The surface this nanobody covers combines an exposed strand, a neighboring helical face with several hydrophobic side chains, and the loops around them. It belongs to a peptidase S33 tripeptidyl aminopeptidase-like C-terminal domain-containing protein from Tetrasphaera. All structures and binding effects described here come from computation, not experiment.

Target sequence: MSIGAASRLATQPSAVVDISGGNDTTPADAAELTSPLLLIGSANDSSTPMTRLREIEKAATNASSVTVREVPGDAHASAIFDGPSGESVLNDIVSFLDEHAAAN

Starting nanobody: QVQLVESGGGLVQAGGSLRLACIASGRTFDILTVAWFRQAPGKEREFVAAIITQIGMTYYGESVKGRFTISRDNAKNTVYLQMNRLKPEDTAVYFCAAVLNIILLSDNPEDYDFWGQGTQVTVSS

Here is the predicted structure of the unmutated complex.
């Protein structure tokens, strides 16, 4: 189930982090989401350009919050964690989850 | 493509313990969220626990909080569920589930894309 499947459910997730347009997220999927959304991508990612993430951000009009983190470089998806921005991205994810969802 | 295989189920007396394993293969680097669900006969799947594999943050269903512990061994592509102080009410088929490149805090089974075949846990009174 992608971000789009989550947005169509009777129970919305507590928070969503979408990395490099994970699982082919579309603007239509984003429009259905009411939960907090963090979008993460690389400035020069040729597989998922930042323009696609900006379209997702714009379409997420029902989300309770939308944040975009753009990192330098061309890393795609999980490769972002191994790159020079990896530690700061993980810190952003932890901060986002702490703000919008309870850890047990 | 991702494949998940559960193991460790079995028969145990009430008050006992079991440890389940969820072993992943395929695109394992892209698995960011792993969850355990369980399904008792005639009931819907119930969220048990979840872990965010890159950072180790964990979440638990209320019925298991304090008794079950989810953990990971990233070198083995394995997520574990340690189940202590088991009760007859814990009897179910236990499934692990995952989603790629999404960190998802959800207790809804429809939010997860990949599922294991399940392992039976039976707790006798």

Residues are numbered sequentially along each chain, not by an antibody scheme. At the start, the binder's CDR3 loop runs along the target strand: Asn101, Ile103 and Leu105 form backbone hydrogen bonds with the stretch from Ser14 to Ile19. CDR1 and CDR2 cover the helical face, and binder Thr58 and Tyr60 hold the target's terminal Asn104.

The first mutant combines Asp111Arg and Tyr112Glu in CDR3, and is predicted to be strongly deleterious. Binder Asp111 originally rests against target Ala6 and Leu9, while Tyr112 grazes Met1. The mutant cannot be placed reliably on the target, so neither charge change can be singled out.

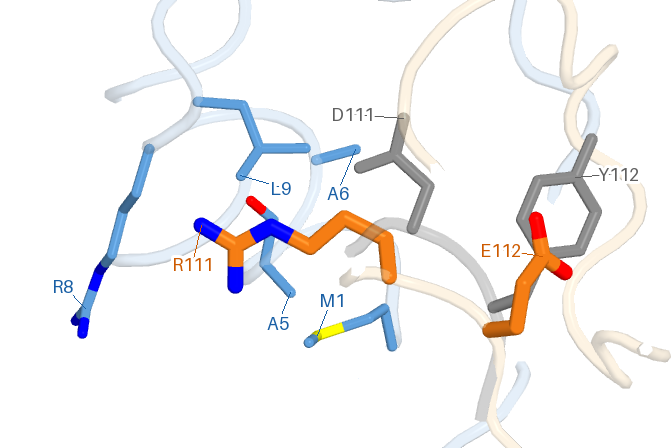
Asp111Arg and Tyr112Glu laid onto the earlier pose near target Met1, Ala6 and Leu9, with old side chains gray, new ones orange and target residues blue. Dashes in these pictures mark polar contacts in a single prediction; the text follows the consensus of the predictions, so the two can differ.

With Leu105Val in CDR3, computed binding goes up sharply. Valine keeps the backbone bonds to target Ser14 and Ala15 and the contact with Ala101, but leans on Ser14 instead of Leu97. Elsewhere, binder Tyr59 gains packing and a hydrogen bond with target Ala101, and Lys65 meets Asn104. A shorter, beta-branched side chain suits strand geometry and may let the target's tail settle closer. This becomes the best design so far.

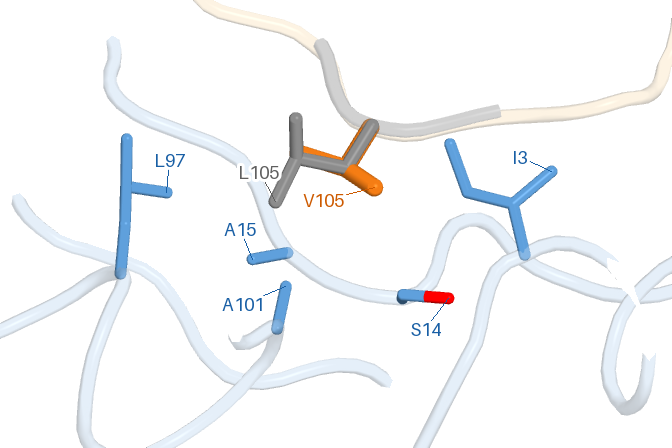
Leu105Val among target Ser14, Ala15, Leu97 and Ala101.

Tyr59Leu in CDR2 with Ile102Val in CDR3 is expected to give a weaker binder. Leucine lacks the hydroxyl and ring of tyrosine, and it loses the hydrogen bond to target Ala101 and most packing along the tail. Binder Thr58 also lets go of target Asn104. The smaller Val102 still reaches target Gly22 but not Asp18. Both mutations remove contacts, so either could contribute.

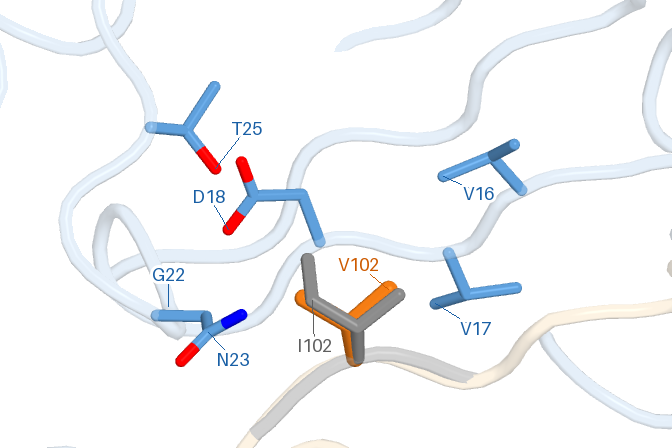
Ile102Val beside target Asp18, Gly22 and Thr25.

Phe29Thr in CDR1, together with Ile102Lys and Asp111Met in CDR3, is predicted to be beneficial. Where Phe29 only brushes target Ser78, Thr29 bonds to it through its backbone. Lys102 preserves the packing on target Asp18 and Gly22 and adds hydrogen bonds to Thr25 and the Gly22 backbone, as a long chain with a polar tip can. Met111 sits more fully on target Pro13. Binder Ile103 also picks up target Leu97, while Tyr60 loses its packing on Asn104. The credit cannot be divided, and all three mutations enter the best design so far.

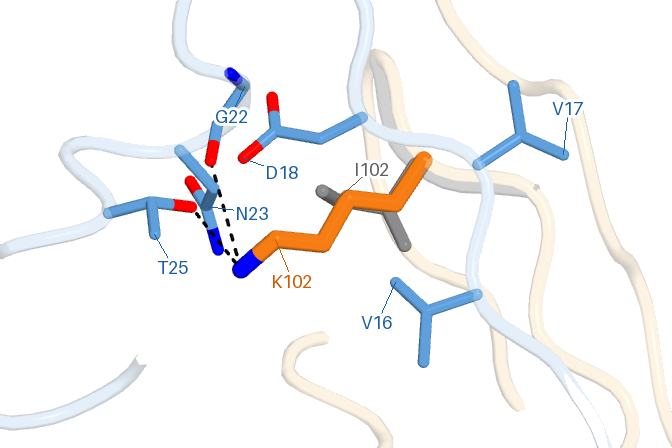
Ile102Lys with target Asp18, Gly22, Asn23 and Thr25.

Asp107Val, in CDR3, is predicted to be neutral. Neither side chain has a lasting contact with the target, and the negative charge appears dispensable. The mutation is not adopted here.

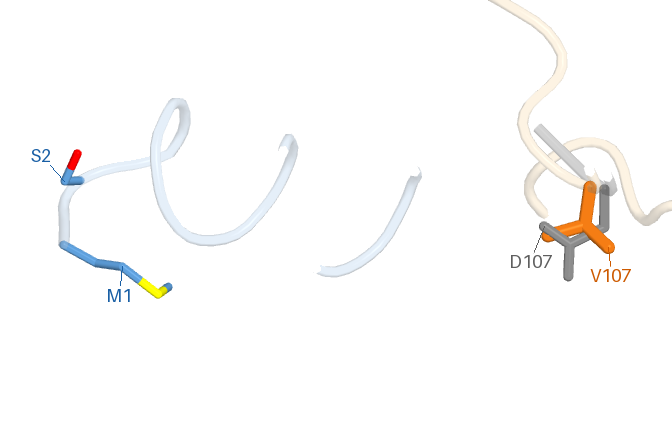
Asp107Val with target Met1 and Ser2.

Asp113Ser, further along CDR3, leaves computed binding about the same. Serine hydrogen-bonds to target Asn23 as aspartate does, so a small uncharged group seems an adequate substitute. Asp113 stays.

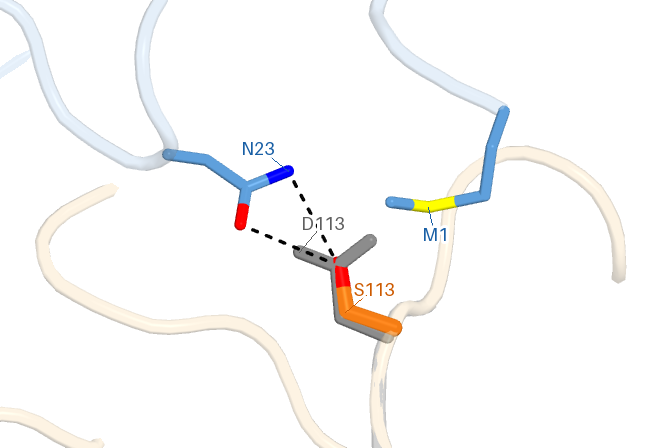
Asp113Ser near target Met1 and Asn23.

When Asn101Met and Ile103Leu are made together in CDR3, computed binding goes down. Their backbone bonds to target Ile19 and Val17 survive, and Met101 adds packing on Ser20, Gly22 and Ala77. Leu103 keeps target Val17 and Ile93 but trades Leu97 for Ile19. Binder Tyr60 regains packing on target Asn104, while Asp113 loses its bond to Asn23. Leucine's different branching may fit less well between strand and helix, though methionine could also be responsible. Added contacts do not guarantee a better prediction.

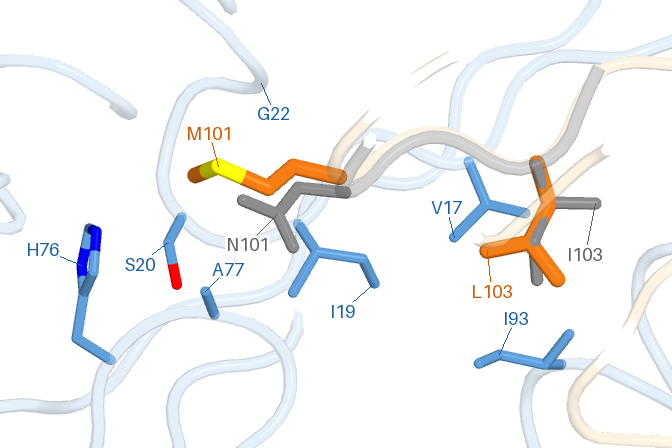
Asn101Met and Ile103Leu among target Val17, Ile19, Ser20, Ala77 and Ile93.

The mutant carrying Tyr59Val, Asn101Asp and Ile103Leu is expected to be a much weaker binder. No dependable arrangement of the complex emerges, so only the old contacts offer clues. The mutations remove the tyrosine that holds target Ala101 and Ala103, put a charge near Ile19, and reshape the side chain lying on Val17, Ile93 and Leu97. Disturbing the tail and strand contacts together may be too much.

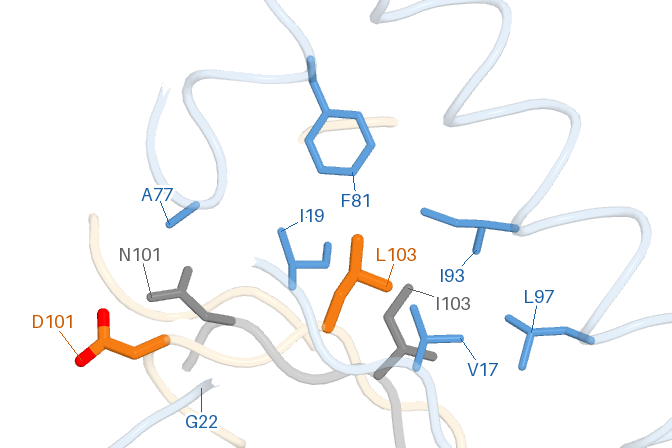
Ile103Leu and Asn101Asp with target Val17, Ile19, Ile93 and Leu97.

Asp113Tyr makes little difference to computed binding. The hydrogen bond to target Asn23 gives way to packing against the same residue. Taken with the serine mutant, this suggests that the position accepts quite different ways of touching Asn23. The best design so far is unchanged.

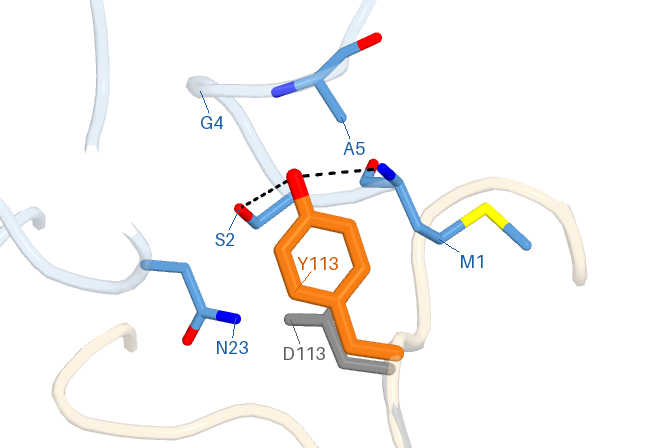
Asp113Tyr near target Met1, Gly4, Ala5 and Asn23.

Asp107His is predicted to be deleterious. Histidine, like aspartate, makes no persistent contact with the target, so the contacts do not explain why it fares worse than valine.

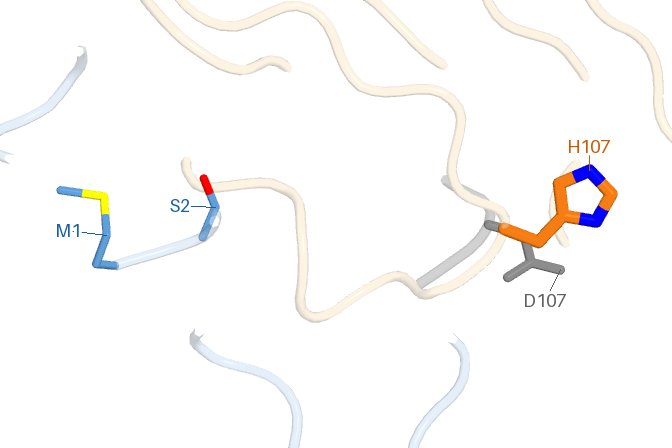
Asp107His with target Met1 and Ser2.

Combining Asp30Ser in CDR1 with Leu100Asn and Asp107Lys in CDR3 sends computed binding far down. Ser30 loses the hydrogen bond to target Ser78, perhaps because it is shorter and a poorer acceptor than aspartate. Binder position 100 skims target Gly22 and Asn23 before and after, and position 107 remains unengaged. The tail also loosens: binder Tyr59 loses its bond to target Ala101, and both the Tyr60 bond and the Lys65 packing at Asn104 disappear. Which mutation causes these distant losses is unclear.

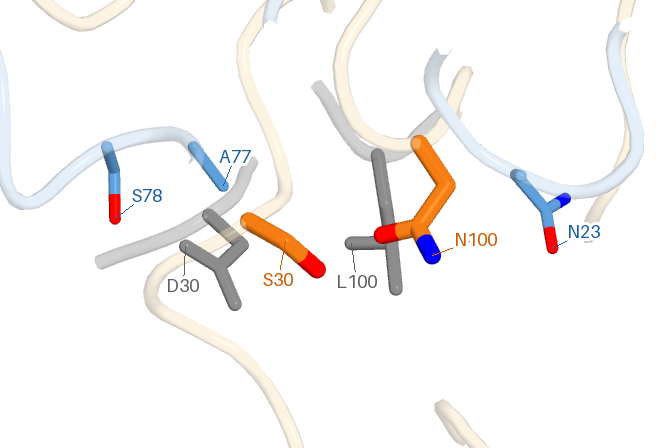
Leu100Asn and Asp30Ser with target Asn23, Ala77 and Ser78.

Asp107Glu comes out neutral in the prediction. Glutamate keeps the charge and adds length, yet finds no stable partner on the target. Binder Tyr60 recovers its packing on target Asn104 without evident benefit, and the mutation is left behind.

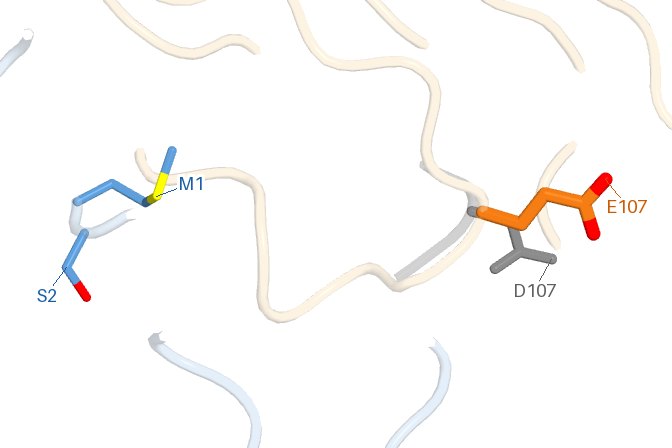
Asp107Glu with target Met1 and Ser2.

Ile103Tyr is expected to produce a far weaker binder. Isoleucine bridges target Val17 on the strand and Ile93 and Leu97 on the helix, whereas the tyrosine mutant has no trustworthy modelled position. A plausible reading is that this hydrophobic groove cannot take a large ring with a polar hydroxyl while the backbones stay paired.

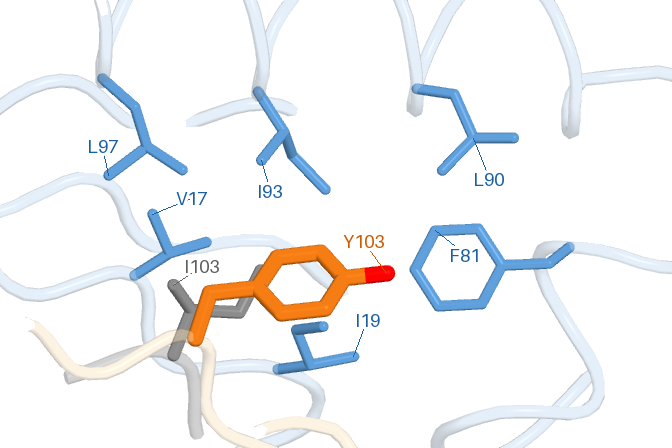
Ile103Tyr among target Val17, Ile19, Phe81, Ile93 and Leu97.

For Ile55Arg in CDR2 plus Lys102Leu in CDR3, computed binding goes down. Arg55 keeps the contact with target Val94 and adds packing on Leu90, a salt bridge to Glu87 and a hydrogen bond to Asn91. Binder Gln54 also reaches Leu90. Leu102, however, lies against target Asp18 and Asn23 without lysine's hydrogen bonds to Gly22 and Thr25. That loss may outweigh the gains, or arginine may pay too much for shedding water. Neither mutation is kept.

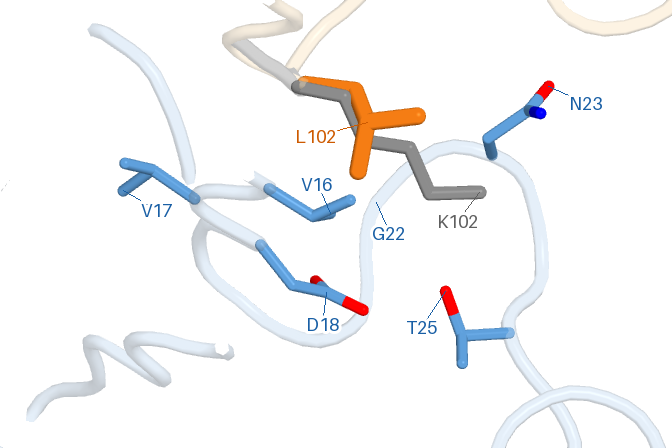
Lys102Leu beside target Asp18, Gly22, Asn23 and Thr25.

Ile103Arg is predicted to be highly deleterious. As with tyrosine, the complex cannot be modelled with confidence. The groove formed by target Val17, Ile93 and Leu97 offers nothing to offset a buried charge, and both results suggest that it prefers a compact, nonpolar occupant.

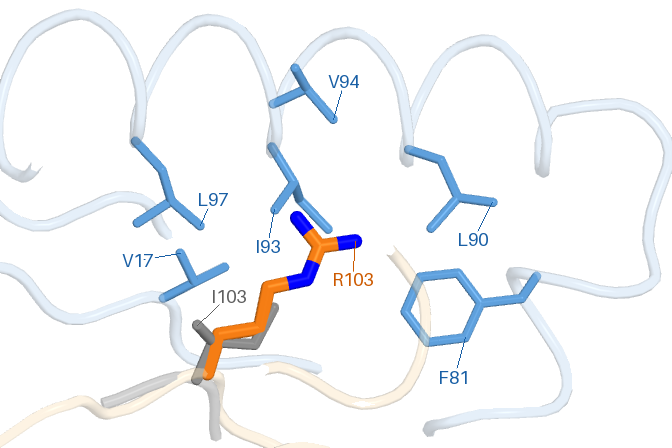
Ile103Arg laid onto the earlier pose, among target Val17, Phe81, Ile93 and Leu97.

With Asn101Gly, Leu104Ser and Asp113Leu, all in CDR3, computed binding falls steeply. Gly101 retains the backbone bond to target Ile19, although glycine may make the strand too flexible. Ser104 gives up most of leucine's packing on target Val16, and Leu113 loses the hydrogen bond to Asn23 with hardly any contact in return. Binder Asn108 also loses its bond to the backbone of target Thr11. These losses may add up, but none is tested alone.

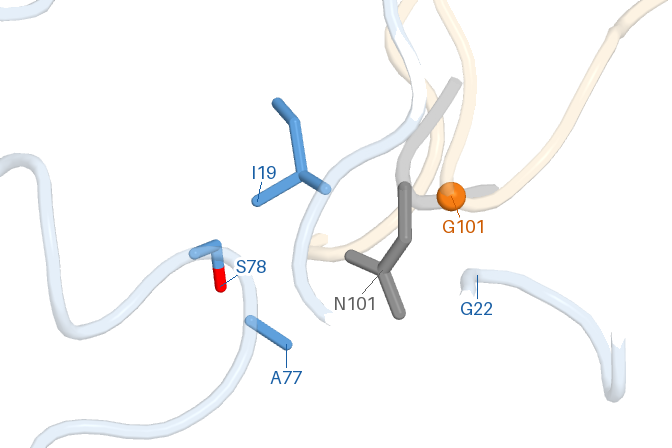
Asn101Gly near target Ile19, Gly22, Ala77 and Ser78.

Ile52Trp and Thr58Asn in CDR2, joined by Asp107Trp, are expected to make a much weaker binder. Trp52 presses on target Leu97, which isoleucine only grazes, while binder Met57 loses its own contact there. Asn58 no longer pairs with the backbone of target Asn104, Tyr60 loses its bond to that residue, and Tyr59 comes off Ala103. Trp107 merely brushes target Ser14. Added bulk in CDR2 may displace the tail, though the mutations cannot be separated.

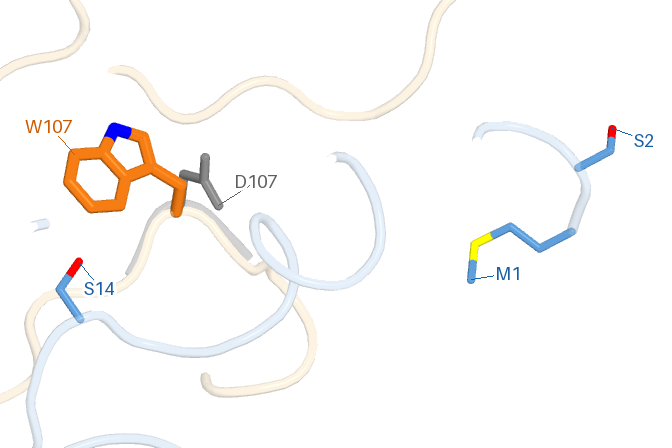
Asp107Trp with target Met1, Ser2 and Ser14.

Gln54Arg in CDR2 with Asp107Val is predicted to be beneficial. Arginine keeps glutamine's packing on target Phe81 and adds a salt bridge to the adjacent Asp82, while Val107 lightly touches Thr11. Binder Tyr60 regains packing on target Asn104, although Thr29 loses its bond to Ser78 and Leu32 its contact with Ile19. Because Asp107Val alone is neutral on the same background, Gln54Arg is the likely source of the gain. Both mutations are kept.

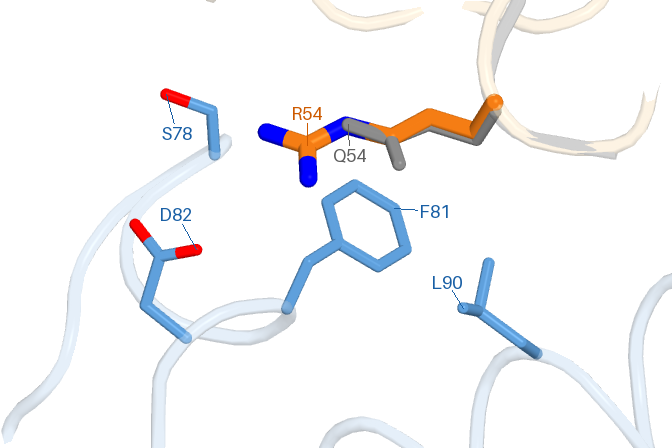
Gln54Arg beside target Ser78, Phe81, Asp82 and Leu90.

This mutant is the best design overall and is expected to be a much stronger binder than the starting nanobody. It carries Phe29Thr, Gln54Arg, Ile102Lys, Leu105Val, Asp107Val and Asp111Met.

Final sequence: QVQLVESGGGLVQAGGSLRLACIASGRTTDILTVAWFRQAPGKEREFVAAIITRIGMTYYGESVKGRFTISRDNAKNTVYLQMNRLKPEDTAVYFCAAVLNKILVSVNPEMYDFWGQGTQVTVSS

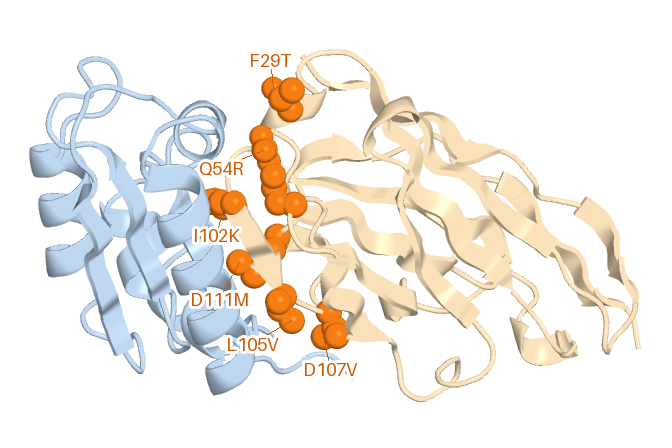
The whole final complex, with the target pale blue, the binder pale orange and side chains that differ from the start as orange spheres.

Against this target, the predictions favor a CDR3 whose backbone pairs with the strand from Ser14 to Ile19 through binder positions 101, 103 and 105. They favor compact, beta-branched hydrophobic side chains there: isoleucine at 103 for the groove of target Val17, Ile93 and Leu97, and valine at 105, the clearest single gain. On the helical face, binder Leu32, Ile55 and Met57 supply hydrophobic cover, and arginine at 54 suits the neighboring aromatic and acidic pair of target Phe81 and Asp82.

The favored designs also keep binder Thr58, Tyr59 and Tyr60 on the target's tail, and Asp30 bonded to target Ser78. Lysine at binder position 102 and methionine at 111 are supported only as part of a group, and the lysine's hydrogen bonds do not persist in the final model. Position 113 accepts serine or tyrosine, and 107 accepts valine or glutamate but fares worse with histidine. The predictions argue against large polar or charged residues at binder position 103, and against combinations that strip packing from the strand or loosen the tail, even when they add contacts elsewhere.